# Mutating a minibinder against a flavodoxin-like protein

The binder covered a surface of loops and short helical stretches on an Actinomycetes flavodoxin-like domain-containing protein, where aromatic side chains and prolines lay among arginines. Nothing was measured: all structures and effects on binding were computed predictions.

Target sequence: MKSIIVTTSRSPHGNTRRIADAIGRSLDAEIVTPTQTSSSYLDDAELVGFGSGIYYMGFDRRLVEFIAALPEKQGRRAFVFATSGLPEPPFRRYTRTIGRALEHKGFEVVDTFVCRGLDTWGPFGAVGGVNKGHPAADDLTEAREFGRRLAGG

Starting binder, 93 residues: SRRFKRALRRYMRRLLREMRRDPRNPELIGMFVQALVVYENGYDEDFDENLDELRPDLENAFRRVNEILRSPNGFEELLRRLEEILERLERED

In silico complex, binder last:
């Protein structure tokens, strides 16, 4: 199974990249940024991952714009992953929003993974960041298990 | 909508109760402030299209929070202010 993970590197601590690496290891996935890839590059992949850090209740705009620019195609599967300093708010279901965007492009969204990461940039610069010590070993183990489930399913 | 605003007030009240038990928890503070900004600026449950407009409001709100938190009693002062704000919003319903 050929897998590609499209992600951004906006997190100052590399939290999103660490999660992408953990998921991607089980999938033997190539990890690219939106500027390193194109819709035609993704055409050969049977599974495409999309993920970023969460900034102000939303995914990185570069990722959202990349997805919006994709042509509609059939026969591909996607997964979504996020790193966030805060839990997903009940009034802003950003994982559902990006999932619908992918479905409009013809992807079947097979699963979603959200992890809390260290966020020294986010809303809490004065207190030295949120979720210090994340992703922790348990978070990375869960990400690897998520990747194994995707590989077996 | 009036229903959405009522849901946000109830959510903020729940968060404030949790903050009294864990007043130095930045997650609770962050969730409350995000809800408050959405409420005060009149956004609706469909604010996905308005995220770029919301960003400066959030940035301003968190800048002010961070200024308050720089003092030794900053968490207690912030909690007091958030309680006063929520009480006012509840009276205006």
């Amino acid at each position: 199974m050929k897998s590609i993970i499209v992600t951004t590197s906006r997190s100052p601590h590399g939290n999103t990249r660490r999660i992408a690496d953990a998921i991607g290891r089980s999938l033997d996935a190539e990890i690219v940024t939106p500027t390193q890839t194109s819709s035609s590059y993704l055409d050969d992949a049977e599974l495409v991952g999309f993920g970023s850090g969460i900034y102000y209740m939303g995914f990185d705009r570069r990722l959202v714009e990349f997805i919006a620019a994709l042509p509609e195609k059939q026969g591909r599967r996607a997964f979504v992953f996020a790193t966030s300093g805060l839990p997903e708010p009940p009034f802003r279901r950003y994982t559902r929003t990006i999932g619908r965007a992918l479905e409009h492009k013809g992807f079947e969204v097979v699963d979603t993974f959200v992890c809390r990461g260290l966020d020294t940039w986010g809303p809490f610069g004065a207190v030295g960041g949120v979720n210090k010590g994340h992703p922790a070993a348990d978070d990375l183990t869960e990400a690897r298990e998520f990747g194994r489930r995707l590989a077996g399913g | 909508s009036r229903r959405f605003k009522r849901a946000l007030r109830r959510y903020m009240r729940r968060l404030l109760r949790e903050m009294r038990r864990d007043p130095r928890n930045p997650e609770l503070i962050g969730m409350f402030v995000q809800a408050l900004v959405v409420y005060e600026n009149g956004y609706d449950e469909d604010f996905d299209e308005n995220l770029d407009e919301l960003r400066p409001d959030l940035e301003n709100a968190f800048r002010r929070v961070n200024e308050i938190l720089r003092s030794p009693n900053g968490f207690e002062e912030l909690l007091r202010r958030l309680e006063e704000i929520l009480e006012r919003l509840e009276r205006e319903d």

Each candidate was made by mutating the incumbent, the best binder so far, and was compared with it.

1. F4Q and A35F changed residues in binder helices 1 and 2 that both rested on target F91. Together, they appeared to strongly disfavor predicted binding, and the starting design stayed. No reliable pose emerged. Lost hydrophobic cover or crowding around target F91 could have been responsible.

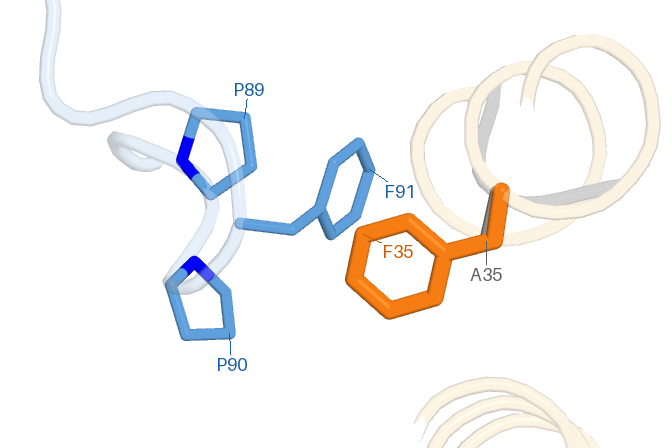
A35F overlaid on the earlier pose near target P89, P90 and F91, with the old side chain gray, the new orange and target residues blue. Only one of the repeated predictions is pictured each time, with dashes for its possible hydrogen bonds; the description keeps to bonds found in a majority of the models.

2. F47N, L58Y, F62L and L69V altered binder residues that touched, respectively, target M57, F91 and R92; Y56; P123 and F124; and V127. The variant's modelled grip loosened sharply, and it was dropped. It could not be placed with confidence, perhaps because so much hydrophobic packing changed at once.

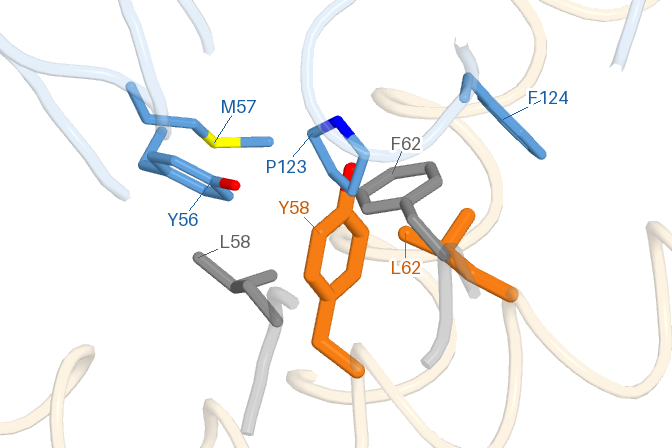
F62L and L58Y with target Y56, M57, P123 and F124.

3. F4Q removed a ring lying against target F91, while D48Q neutralized a loop residue paired with target R92. The prediction: probable impairment, and a large one. With no dependable pose, the candidate was discarded. F4Q had now featured in two setbacks, which cast suspicion on it without isolating it.

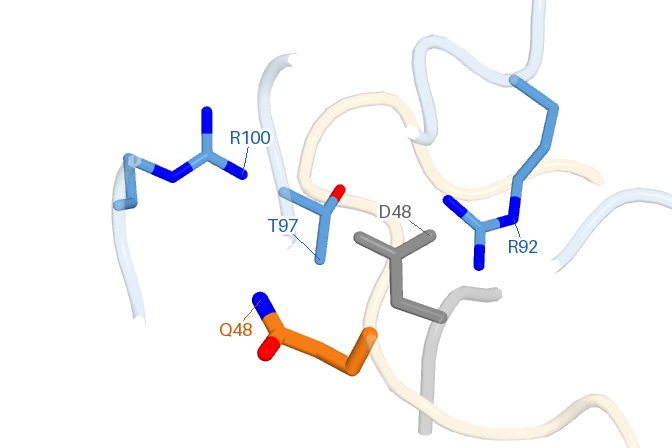
D48Q overlaid on the earlier pose near target R92, T97 and R100.

4. L51P and F62Y lay in binder helix 3, where L51 only grazed target Y56, M57, G58 and R92, and F62 met target P123 and F124. The variant's predicted grip was tighter than before, making it the incumbent. P51 settled against target Y56 and G58, and Y62 along target W121, G122 and P123. Binder V38 and N50 gained contacts, while F47 and D48 lost some. Proline may have steadied the start of the helix, but neither mutation could be credited alone.

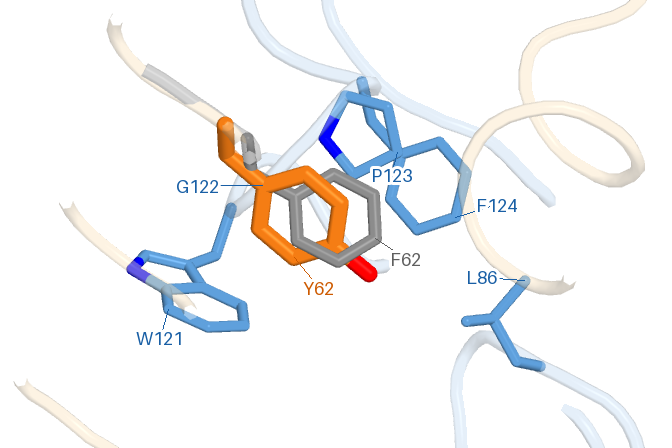
F62Y with target W121, G122, P123 and F124.

5. E27M and A35I changed binder helix 2, where E27 touched target L86 and formed a salt bridge with target R116, and A35 faced target F91. With both in place, the binder was predicted to fall far short of the incumbent. No convincing pose remained. Methionine cannot form that bridge, and branched isoleucine may have overfilled the alanine's space.

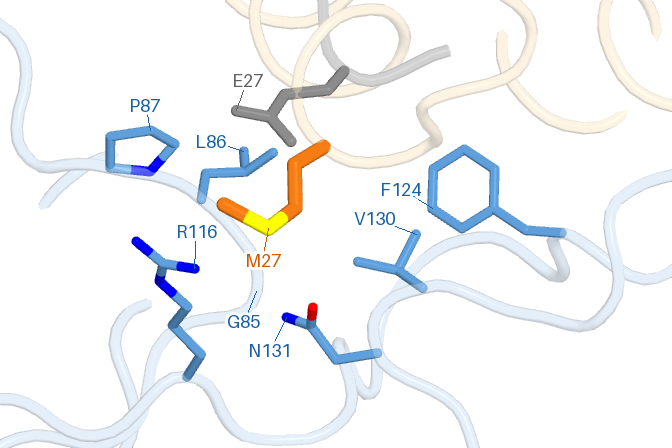
E27M with target L86, P87 and R116.

6. M31W, Q34Y, D52I and Y62M replaced residues contacting, respectively, target P87; M57; R10, through a salt bridge; and W121 to P123. Taken as a set, they appeared to weigh heavily against predicted binding and were rejected. The binder's position became uncertain. Added bulk on helix 2, the lost charge and the lost ring were all plausible causes.

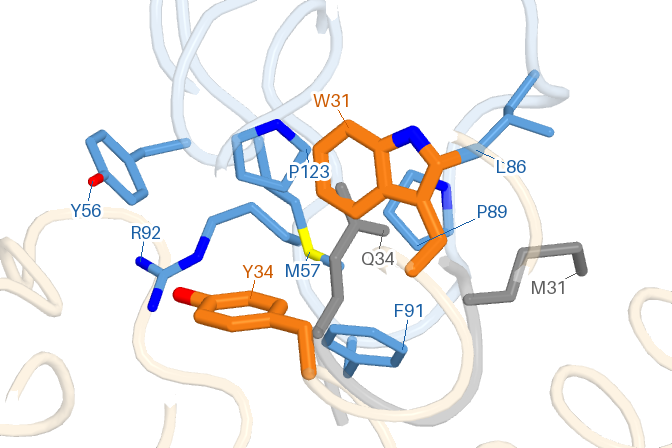
M31W and Q34Y with target M57, L86, P89 and F91.

7. R17E, P26R, N50A and P51L came next. Binder R17 had no lasting contact, P26 nestled among target F124, V127 and V130, N50 touched target R61, and P51 met target Y56 and G58. The computed grip slackened greatly, so the incumbent stayed. No trustworthy pose was found; an arginine facing a hydrophobic patch was one possible reason.

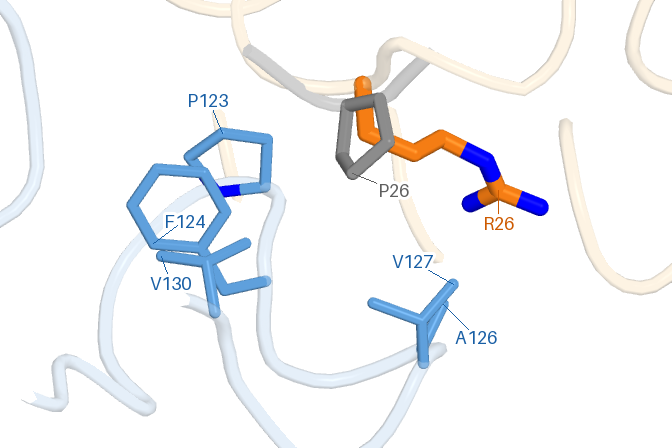
P26R overlaid on the earlier pose near target F124, V127 and V130.

8. N50D put an acid where the binder touched target R61, and Y62F removed the hydroxyl from the ring beside target W121 to P123. The computed verdict: a probable wash, leaving the incumbent unchanged. D50 formed a salt bridge with target R61, as did binder D46 with target R96, while F62 kept only target P123. Gains and losses may have cancelled.

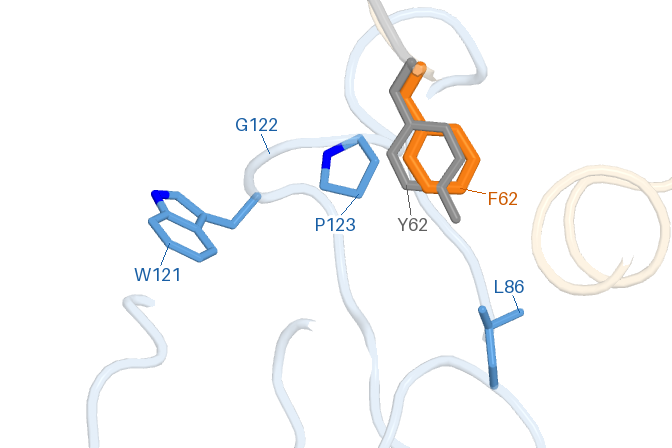
Y62F with target W121, G122 and P123.

9. P51A and L58A trimmed two binder residues that leaned on target Y56, with P51 also reaching target G58. The variant's predicted hold was far looser than before, and it was set aside. It had no well-defined pose, possibly because the alanines left too little surface to support the target's tyrosine.

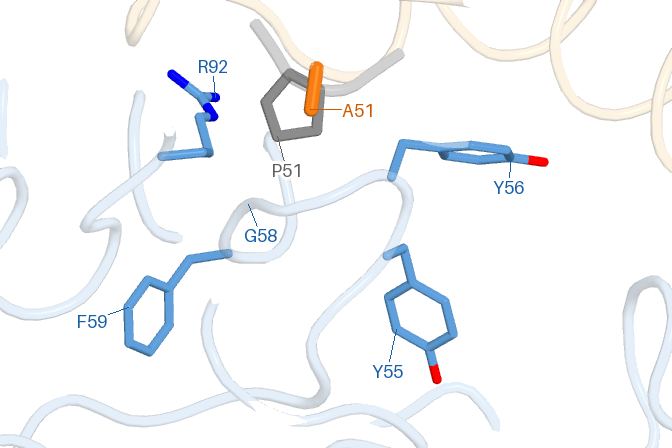
P51A with target Y56, G58 and R92.

10. P51K and Y62W exchanged the proline on target Y56 and G58 and the tyrosine on target W121 to P123. With these in place, the binder was predicted to roughly match the incumbent, which was retained. K51 found no stable partner, but W62 covered the same stretch as tyrosine, and binder L54 reached target M57. Proline thus seemed dispensable in this setting, and position 62 accepted a larger ring.

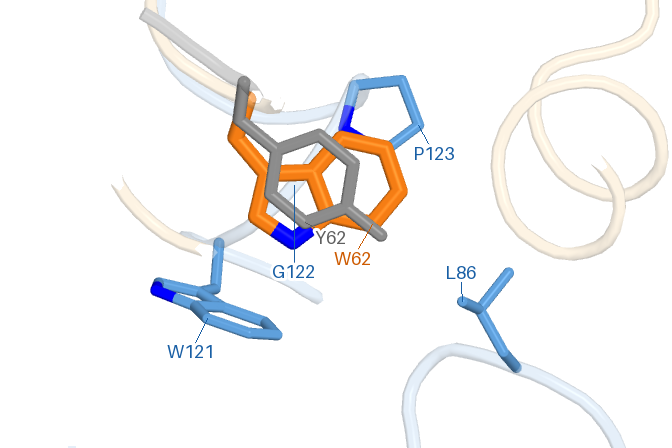
Y62W with target L86, W121, G122 and P123.

11. P26E changed the binder proline among target F124, V127 and V130, and E77A a helix 4 residue without persistent target contact. Together, they appeared to disfavor modelled binding severely and were dropped. E26 still touched target F124 and V127 but lost V130, and binder P51 left target G58. Charge in a hydrophobic patch was the likelier cost, echoing P26R, although neither was tried alone.

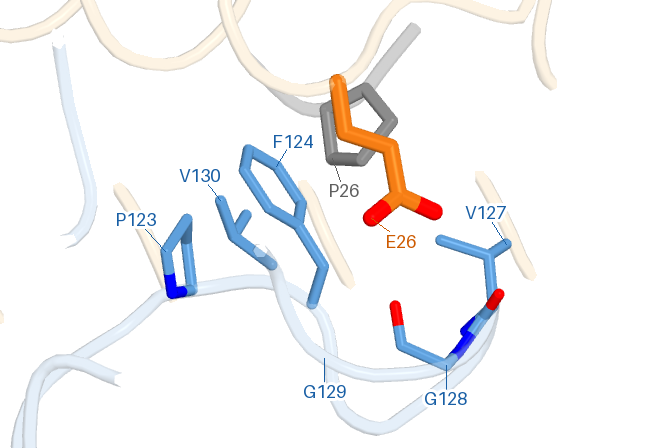
P26E with target F124, V127 and V130.

12. A7M, R55E, P56R and E67R included only one steady interface residue, binder R55, which lay against target Y56 and hydrogen-bonded to it. The predicted grip tightened, and this candidate became the incumbent. E55 stayed on target Y56 and formed a salt bridge with target R61, while M7 reached target F91. Binder R56 and R67 made no lasting contacts, and N50 and P51 lost theirs. Reversing the charge near a target arginine plausibly helped, as might the methionine's packing.

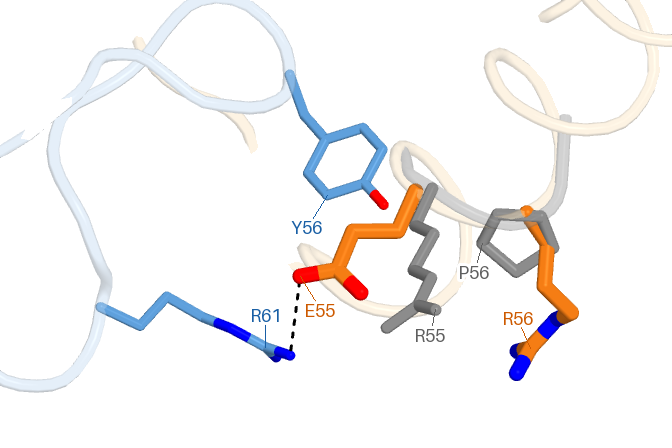
R55E and P56R with target Y56 and R61.

13. F47S shrank a binder loop residue then touching target G58, and L78V shortened a helix 4 residue with no steady target partner. The prediction: probable improvement, so both were carried forward. S47 made a backbone hydrogen bond to target R92, binder E45 met target F91, and binder D46 bonded to the backbone of target F91 and R92. Removing the ring may have let the loop fit more closely.

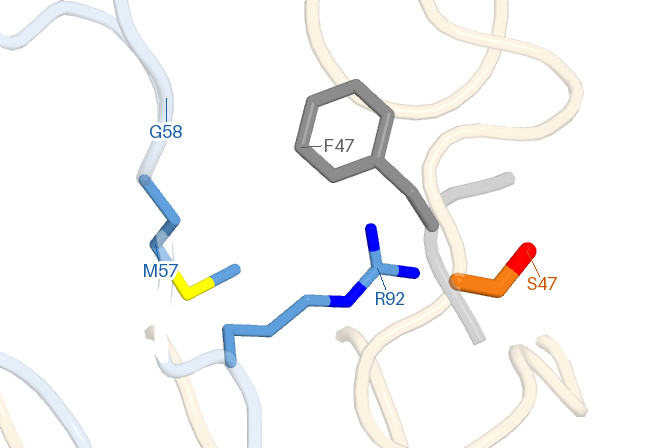
F47S with target M57, G58 and R92.

14. Q34Y and P51Q changed binder residues resting on target M57 and R61, respectively. The variant's expected grip was much looser than before, and the incumbent stood. Yet Y34 touched target M57, P89, F91 and R92, and both new residues formed hydrogen bonds. Binder L54 shifted from target M57 to R92, but the contacts did not explain so large a decline.

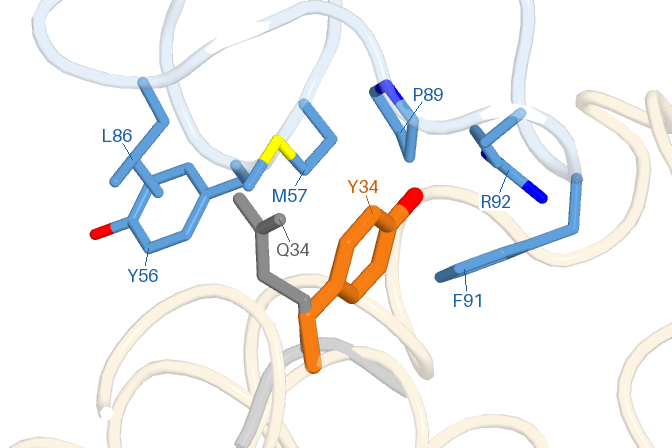
Q34Y with target M57, P89, F91 and R92.

15. D52Q neutralized a binder acid paired with target R61, and L54Y enlarged the leucine on target M57. With this pair in place, the binder was predicted to underperform the incumbent, which stayed. Y54 reached target Y56 as well as M57, but Q52 had no steady contact and binder P51 left target R61. The lost salt bridge may have outweighed the added packing.

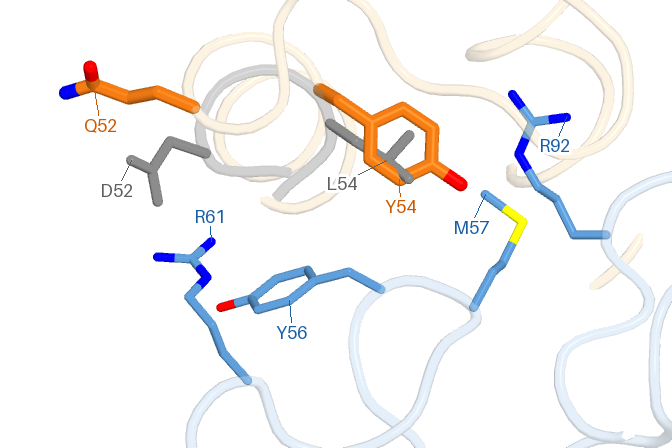
L54Y and D52Q with target Y56, M57, R61 and R92.

The best design was candidate 13, carrying A7M, F47S, L51P, R55E, P56R, F62Y, E67R and L78V. It was predicted to bind far better than the starting design, and its modelled interface was well defined.

Final sequence: SRRFKRMLRRYMRRLLREMRRDPRNPELIGMFVQALVVYENGYDEDSDENPDELERDLENAYRRVNRILRSPNGFEEVLRRLEEILERLERED

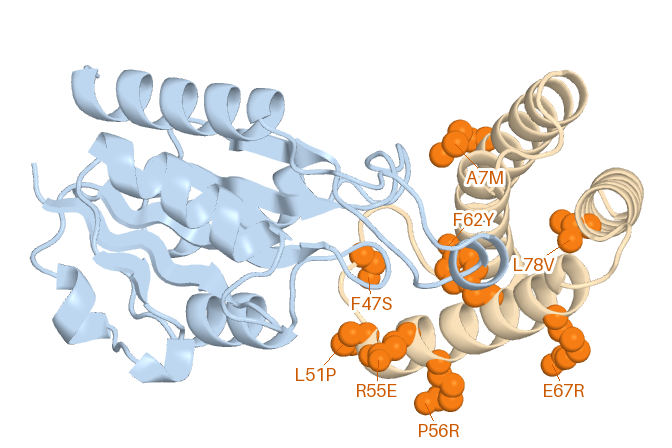
The final complex, with the target pale blue, the binder pale orange and side chains that differ from the start as orange spheres.

For this target, the predictions favored hydrophobic cover for its F91, supplied by binder F4, L8, Y11, V38 and a small A35. They favored a compact, nonpolar residue at binder position 26 against target F124, V127 and V130, an aromatic ring at 62 beside target P123, and leucines at 54 and 58 around target Y56 and M57. Acids suited the target's arginines: binder E27 for R116, D52 and E55 for R61, and D46 for R93. A small serine at binder position 47 accompanied a loop hydrogen-bonded to the target's backbone.

The predictions disfavored candidates with charge at binder position 26, extra bulk at 34 or 35, glutamine at 4, or no acid at 27 or 52, and additional contacts did not guarantee improvement. Because every candidate combined mutations, these preferences for individual positions remained inferences.